Side-chain swaps in an antibody Fv against a Streptomyces acyl carrier protein

The binder covered a patch of helices and connecting loops on a Streptomyces acyl carrier protein. This surface was rich in aspartate and glutamate, with a few hydrophobic side chains among them.

Target sequence: MTKGQPGGSSGRAAGEEQGTMAGAVYEKLVKILDETFGVEVEMIRAEATLSALELDSLAVAELAAMVQDEFGIKMSSADVGKGSTLAEVAAVIDAKMMSVAVAGS

Starting Fv: VH: EVKLEESGGGLVQPGGSMKLSCVASGIKLSRYIASWVRQSPEKGLEWVAEIKSKKQGSATHYAASVKGRFTISRDDSKSSVYLQMNNLRPEDTGIYYCTTRKHPYGGMQYWGQGTSLTVSS VL: DIVLTQSPASLAVSLGQRATISCRASESLEKYGHSILNWFQQRPGQPPKLLIYAASELQSGVPARFSGSGSGTDFSLNIHPMEEDDTAMYFCQQGLSYPFTFGGGTKLEIK

Every structure and outcome here reflects a computed view of the interface, not an experiment. H: and L: mark the binder's heavy and light chains, each numbered sequentially, and target residues have no prefix. Each candidate was built on, and compared with, the best design so far, called the reference.

Candidate 1 combined H:p.Tyr105Ser and L:p.Tyr32Arg. Both tyrosines had rested against Glu62, and L:Tyr32 also met Ala61 and Ala65. After these swaps, the binder was predicted to bind more loosely. It could not be placed reliably, and neither swap could be blamed alone.

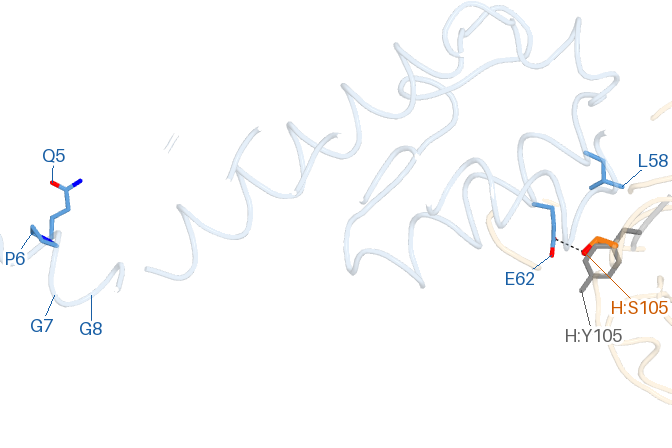
H:p.Tyr105Ser near Leu58, Glu62 and Gln5 to Gly8, with the old side chain gray, the new one orange and target residues blue. Throughout, dashed lines are the polar contacts of just the one model drawn; some don't hold up in repeat predictions, and the text doesn't count them.

Candidate 2 paired H:p.Lys52Arg with L:p.Ala54Val. The lysine had no stable contact, and the alanine only grazed Leu58. This variant was modelled as a weaker binder than the reference. Its position was uncertain, and the sparse original contacts did not explain the loss.

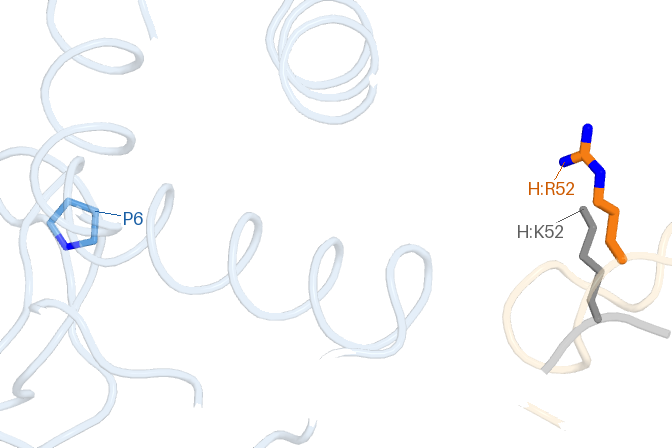
H:p.Lys52Arg with the target's Pro6.

Candidate 3 carried H:p.Pro104Tyr, H:p.Tyr105Pro, L:p.His34Phe and L:p.Ile36Leu. H:Pro104 had brushed Thr36 and Glu62, H:Tyr105 lay against Glu62, and both light-chain residues touched Leu58, with L:His34 also reaching Ser57. The prediction marked it as probably a worse binder. No dependable arrangement emerged, perhaps because two contacting loops changed together.

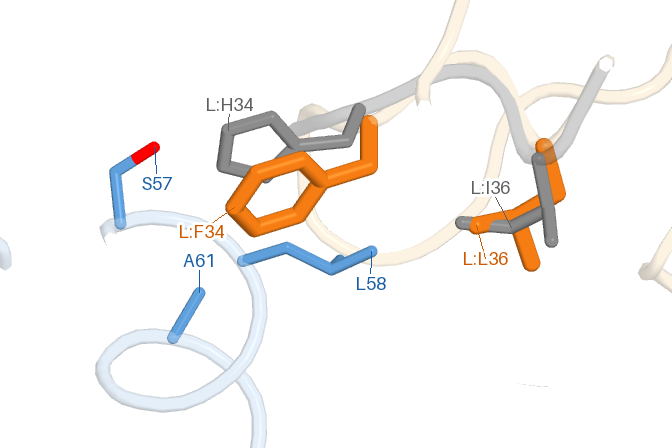
L:p.His34Phe and L:p.Ile36Leu overlaid on the earlier pose, beside Ser57, Leu58 and Ala61.

Candidate 4 brought H:p.Tyr105Ile, L:p.His34Arg and L:p.Leu96Phe. The tyrosine had touched Glu62, the histidine Ser57 and Leu58, and the leucine nothing consistently. The expected effect on affinity was detrimental. The new contacts were unresolved, though a charged arginine may have been a poor neighbour for hydrophobic Leu58.

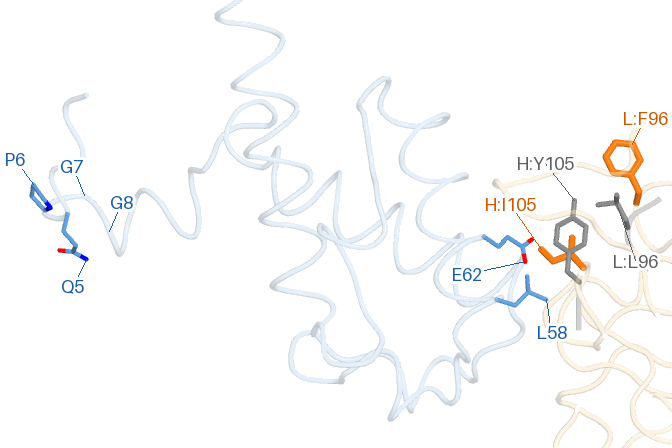
H:p.Tyr105Ile and L:p.Leu96Phe with Leu58, Glu62 and Gln5 to Gly8.

Candidate 5 joined L:p.Tyr32Asp, at the ring covering Ala61, Glu62 and Ala65, with L:p.Gly95Ser, which had no regular partner. What the pair did, basically, was reduce predicted binding. Without a trustworthy structure, repulsion between the aspartate and Glu62 remained only a plausible reason.

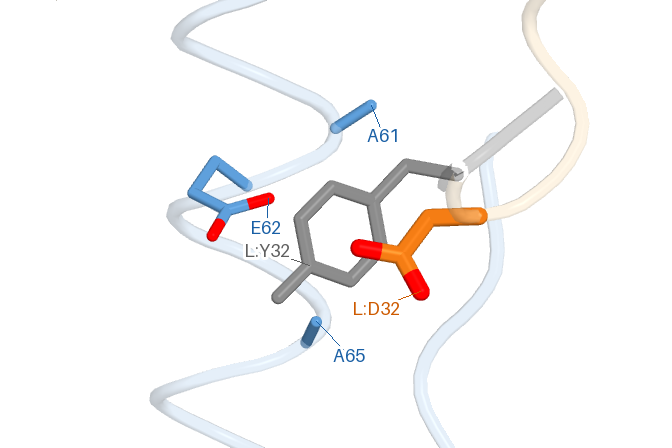
L:p.Tyr32Asp beside Ala61, Glu62 and Ala65.

Candidate 6 contained H:p.Arg101Met, L:p.Tyr32Lys, L:p.His34Tyr and L:p.Tyr98Leu. Only L:Tyr32 and L:His34 had made steady contacts, along the helix from Ser57 to Ala65. The binder bearing these swaps underperformed the reference in the prediction. It found no clear placement, possibly because its fit against that helix was disturbed. The starting design remained the reference.

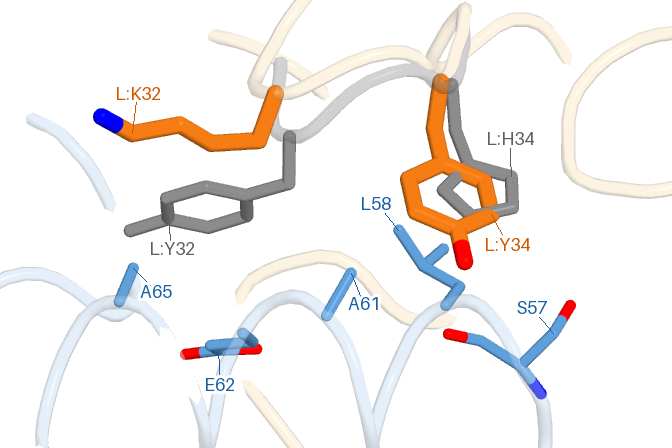
L:p.His34Tyr and L:p.Tyr32Lys overlaid on the earlier pose, with Ser57, Leu58, Ala61, Glu62 and Ala65.

Candidate 7 combined H:p.Ser53Arg and L:p.Ile36Leu. The serine had no stable contact, while the isoleucine leaned on Leu58. After these swaps, the binder was predicted to bind tighter, and it became the reference. The pose shifted: H:Arg53 hydrogen-bonded to the backbone of Glu35 and Thr36 and lay against Thr36 and Gly38, while L:Leu36 still met Leu58. H:Arg31 also gained a bond to the Asp34 backbone. Arginine's long reach and hydrogen-bond donors probably suited this acidic stretch, although its contribution was not isolated.

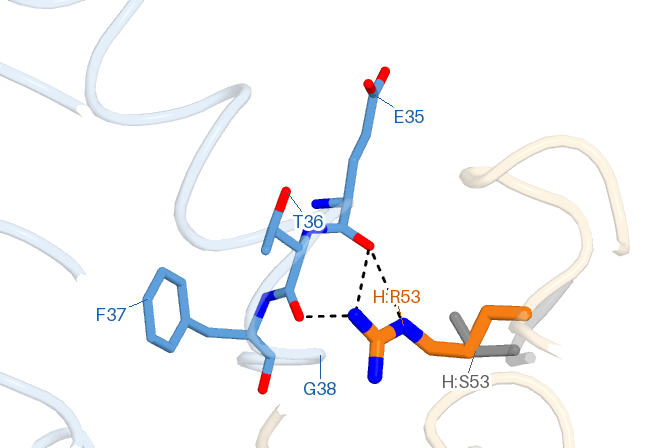
H:p.Ser53Arg beside Glu35, Thr36, Phe37 and Gly38.

Candidate 8 carried H:p.Arg31Lys, H:p.Arg53Gln, H:p.Lys55Gly and L:p.Ala54Gly. The arginines had bonded to the backbone between Asp34 and Val39, H:Arg31 and H:Lys55 formed salt bridges with Asp34, and the alanine grazed Leu58. This variant was computed to be a weaker binder than the reference. H:Lys31 kept the salt bridge but no backbone bonds, H:Gln53 bonded only to Thr36, and H:Gly55 lost Asp34. The thinner polar network likely explained the decline.

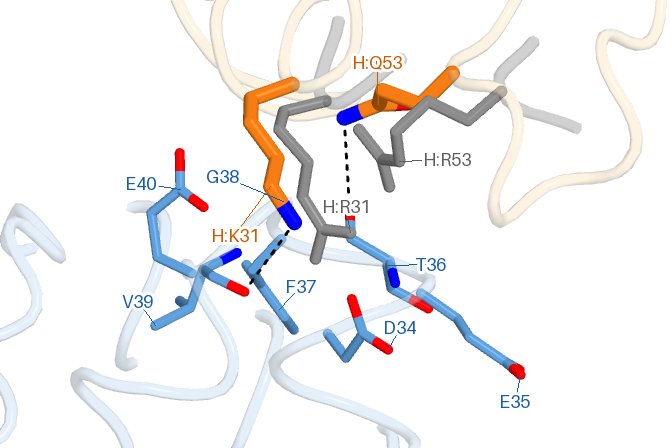
H:p.Arg31Lys and H:p.Arg53Gln along Asp34 to Glu40.

Candidate 9 brought H:p.Lys102Ala, L:p.His34Leu and L:p.Glu57Tyr. The lysine had paired with Glu54 and touched Gly38, the histidine covered Ser57 and Leu58, and the glutamate skimmed Ser57. The expected effect on affinity was strongly detrimental. No reliable complex emerged, but alanine could not have kept the Glu54 salt bridge, which may have contributed.

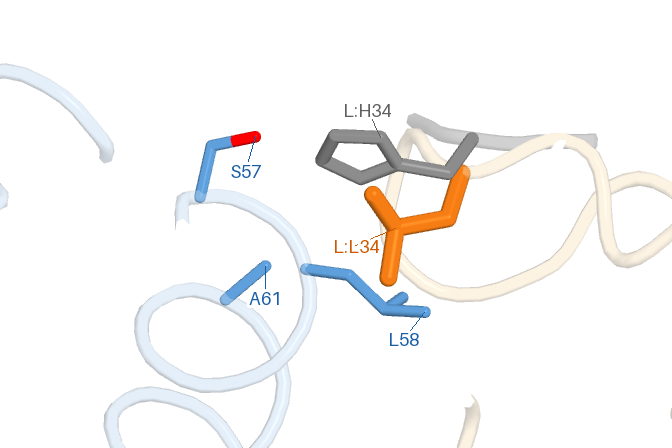
L:p.His34Leu overlaid on the earlier pose, near Ser57, Leu58 and Ala61.

Candidate 10 contained H:p.Lys28Ser, H:p.Arg31Met and L:p.Tyr53Trp. H:Lys28 had paired with Glu40, H:Arg31 held Asp34 and nearby backbone, and the framework tyrosine hydrogen-bonded to Asp56. What these swaps did was cut predicted binding sharply. The new geometry was uncertain, but removing two positive charges facing acidic residues was a likely cause.

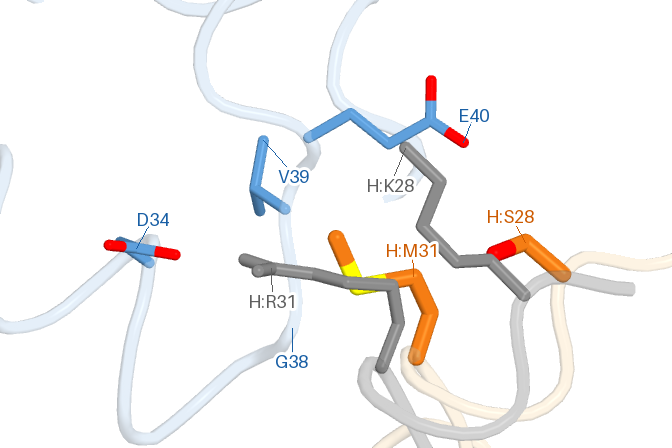
H:p.Arg31Met and H:p.Lys28Ser with Asp34, Gly38, Val39 and Glu40.

Candidate 11 paired H:p.Arg53Asn with L:p.Glu57Thr. The arginine had bonded to the Glu35 and Thr36 backbone, and the glutamate just reached Ser57. After the swaps, the binder was expected to bind more loosely. H:Asn53 kept only the Glu35 bond, L:Thr57 had no steady partner, and H:Arg31 traded its Gly38 and Val39 backbone bonds for a Glu40 salt bridge. Those backbone losses together may have outweighed the gain.

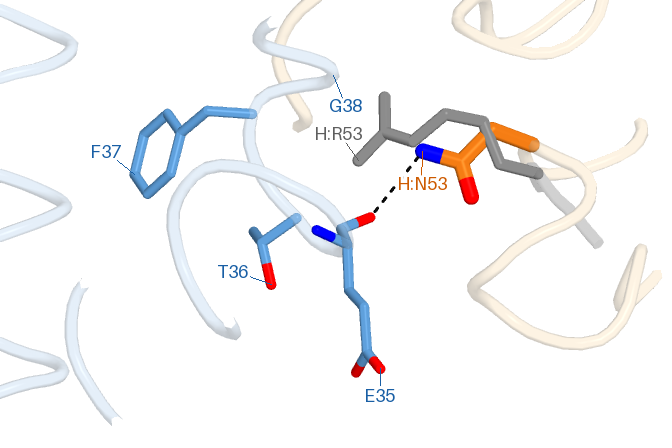
H:p.Arg53Asn beside Glu35 to Gly38.

Candidate 12 changed CDR-H3 through H:p.Arg101Asn, H:p.Tyr105Pro and H:p.Gly107Arg. Only the tyrosine had a steady contact, with Glu62. The binder bearing this trio outperformed the reference in the prediction and replaced it. H:Arg107 formed a salt bridge with Asp56, while H:Asn101 and H:Pro105 made no lasting contact. Nearby, H:His103 gained hydrogen bonds to Glu62 and the Thr36 backbone. The new charge pair and a reshaped loop plausibly both helped, and H:Tyr105 proved dispensable in this setting.

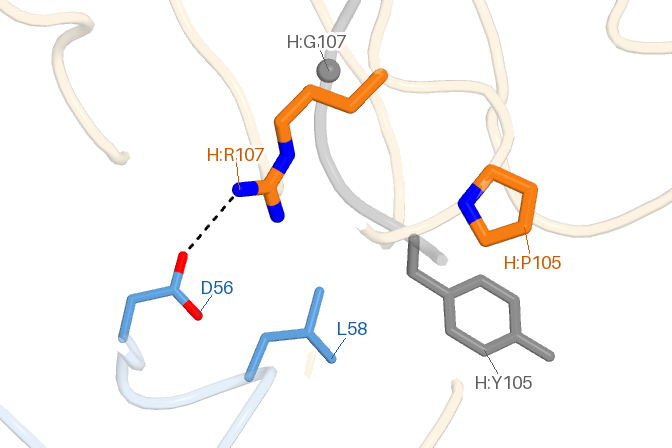
H:p.Tyr105Pro and H:p.Gly107Arg near Asp56 and Leu58, with the old binder overlaid on the new pose.

Candidate 13 combined H:p.His103Val and L:p.Leu36Phe. The histidine had bonded to Thr36 and Glu62 while resting on Phe37, and the leucine touched Leu58. After these swaps, predicted binding was far looser. H:Val103 touched Phe37, Ala59 and Glu62 without hydrogen bonds. L:Phe36 still met Leu58, but L:Tyr32 and L:His34 lost contacts. Missing polar bonds and crowding by the larger ring were both plausible causes.

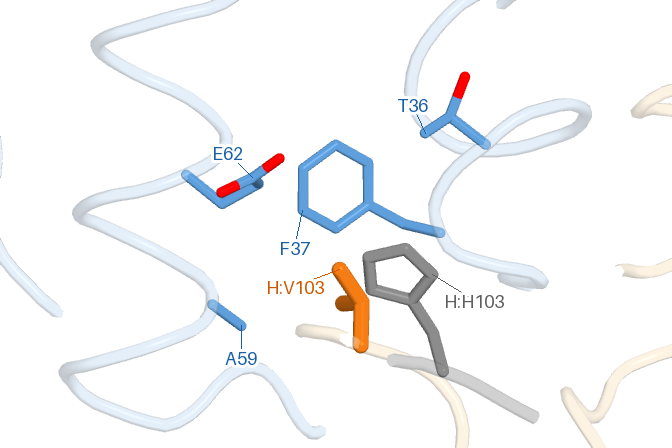
H:p.His103Val among Thr36, Phe37, Ala59 and Glu62.

Candidate 14 carried H:p.Arg31Asn and H:p.Lys55Val. Both old residues had formed salt bridges with Asp34, and the arginine another with Glu40. This variant was modelled as a weaker binder than the reference. H:Asn31 hydrogen-bonded to Glu40 and H:Val55 touched Glu35, apparently too little to replace the charge pairs.

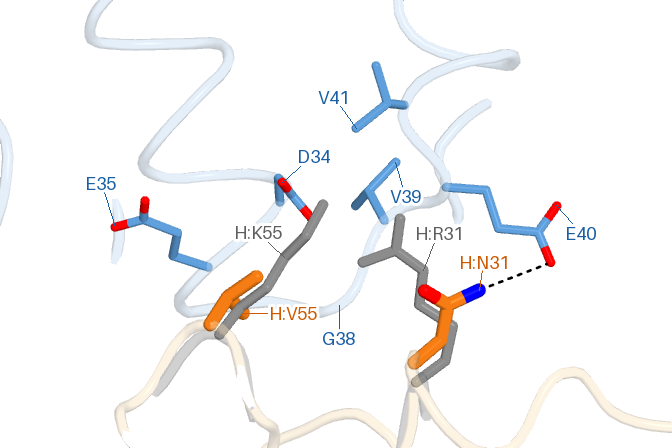
H:p.Arg31Asn and H:p.Lys55Val with Asp34, Glu35 and Gly38 to Val41.

Candidate 15 brought H:p.Arg53Asn, L:p.Tyr32Asn and L:p.Tyr53Phe. The arginine had held the Glu35 and Thr36 backbone, L:Tyr32 covered Leu58, Ala61, Glu62 and Ala65, and L:Tyr53 by now only grazed Asp56. The prediction marked this as probably a neutral change, so the reference stayed. H:Asn53 kept the Glu35 bond and L:Asn32 scarcely reached the helix, but L:Phe53 settled against Asp56 and Leu58, and H:Lys102 bonded to the Gly38 backbone. Gains and losses may have cancelled.

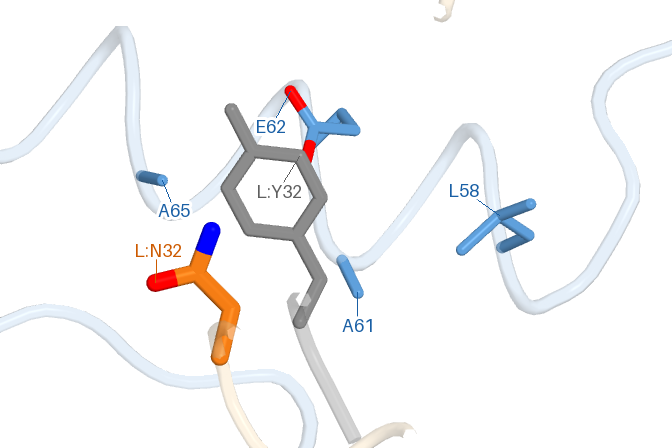
L:p.Tyr32Asn beside Leu58, Ala61, Glu62 and Ala65.

Candidate 16 contained H:p.Arg53Lys, H:p.His103Gly, L:p.Tyr32Glu and L:p.Leu36Ile. Both heavy-chain residues had bonded to the Thr36 backbone, both light-chain residues touched Leu58, and the histidine and tyrosine met Glu62. The expected effect on affinity was severely detrimental. The binder could not be placed with confidence, but deleting the histidine ring and putting an acid near Glu62 were reasonable suspects.

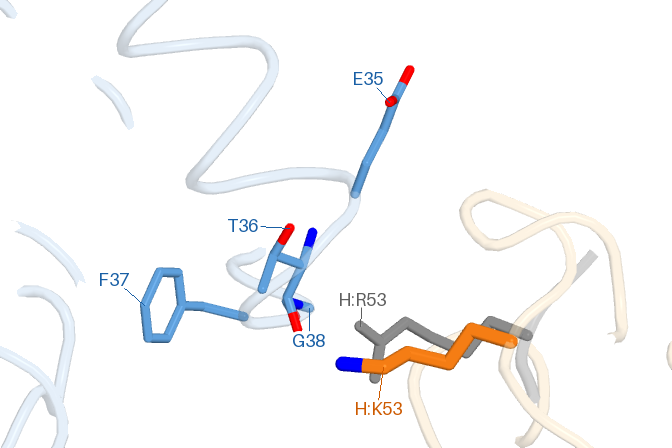
H:p.Arg53Lys overlaid on the earlier pose, beside Glu35 to Gly38.

Candidate 17 combined H:p.Arg31Thr, H:p.Arg53Trp and L:p.Lys31Tyr. H:Arg31 had paired with Asp34 and Glu40, H:Arg53 bonded to the Glu35 and Thr36 backbone, and the lysine brushed Leu58. What this did, basically, was reduce predicted binding greatly. H:Trp53 spread over Glu35 to Gly38 and L:Tyr31 hydrogen-bonded to Glu62, but H:Thr31 merely skimmed Gly38. The added contacts seemingly could not offset losing the salt bridges and three positive charges.

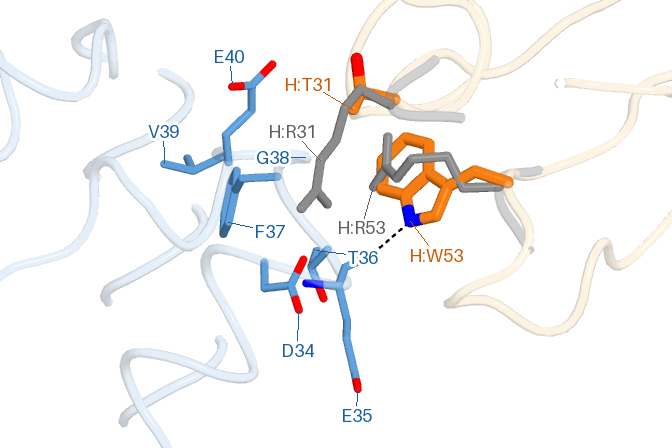
H:p.Arg53Trp and H:p.Arg31Thr along Asp34 to Glu40.

Candidate 18 carried H:p.Tyr32Gln, H:p.Met108Phe, H:p.Gln109Lys and L:p.Gln59Ala, all at positions without steady target contact. The binder bearing them outperformed the reference in the prediction and took its place. The new residues made no steady contact either, although H:Lys102 came to rest against Gly38. The contacts did not really explain this gain.

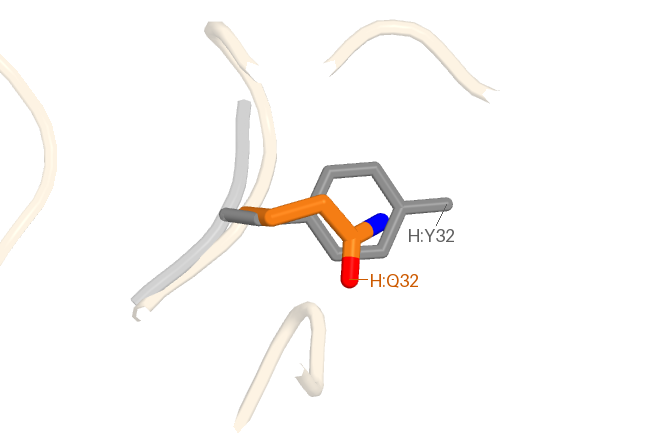
H:p.Tyr32Gln, with no target residue close enough to draw.

Candidate 18, which also inherited the swaps of candidates 7 and 12, was the overall best. It was predicted to bind far better than the start, with a confidently modelled interface.

Final Fv: VH: EVKLEESGGGLVQPGGSMKLSCVASGIKLSRQIASWVRQSPEKGLEWVAEIKRKKQGSATHYAASVKGRFTISRDDSKSSVYLQMNNLRPEDTGIYYCTTNKHPPGRFKYWGQGTSLTVSS VL: DIVLTQSPASLAVSLGQRATISCRASESLEKYGHSLLNWFQQRPGQPPKLLIYAASELASGVPARFSGSGSGTDFSLNIHPMEEDDTAMYFCQQGLSYPFTFGGGTKLEIK

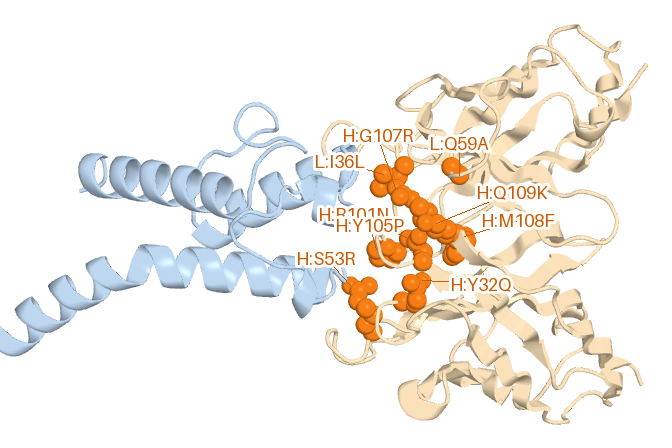
The final complex, with the target pale blue, the binder pale orange and side chains that differ from the start as orange spheres.

Overall, the predictions favored positive side chains facing the target's acids: H:Lys28 at Glu40 and Glu42, H:Arg31 and H:Lys55 at Asp34, H:Lys102 at Glu54, and H:Arg107 at Asp56. They also favored hydrogen bonds to the backbone between Asp34 and Val39, supplied by H:Arg31, H:Arg53, H:Gln56 and H:His103, with the histidine also bonding to Glu62. On the light chain, the rings of L:Tyr32 and L:His34 and the aliphatic L:Leu36 covered the helix around Leu58.

The predictions argued against stripping those positive charges, replacing H:Arg31, H:His103 or L:His34, or putting an acid in place of L:Tyr32. Every candidate doing so fared worse, although swaps always came in groups, so each preference remained an inference. H:Arg53 and L:Tyr32 appeared replaceable when other contacts compensated, but extra aromatic bulk did not appear to substitute for salt bridges and hydrogen bonds.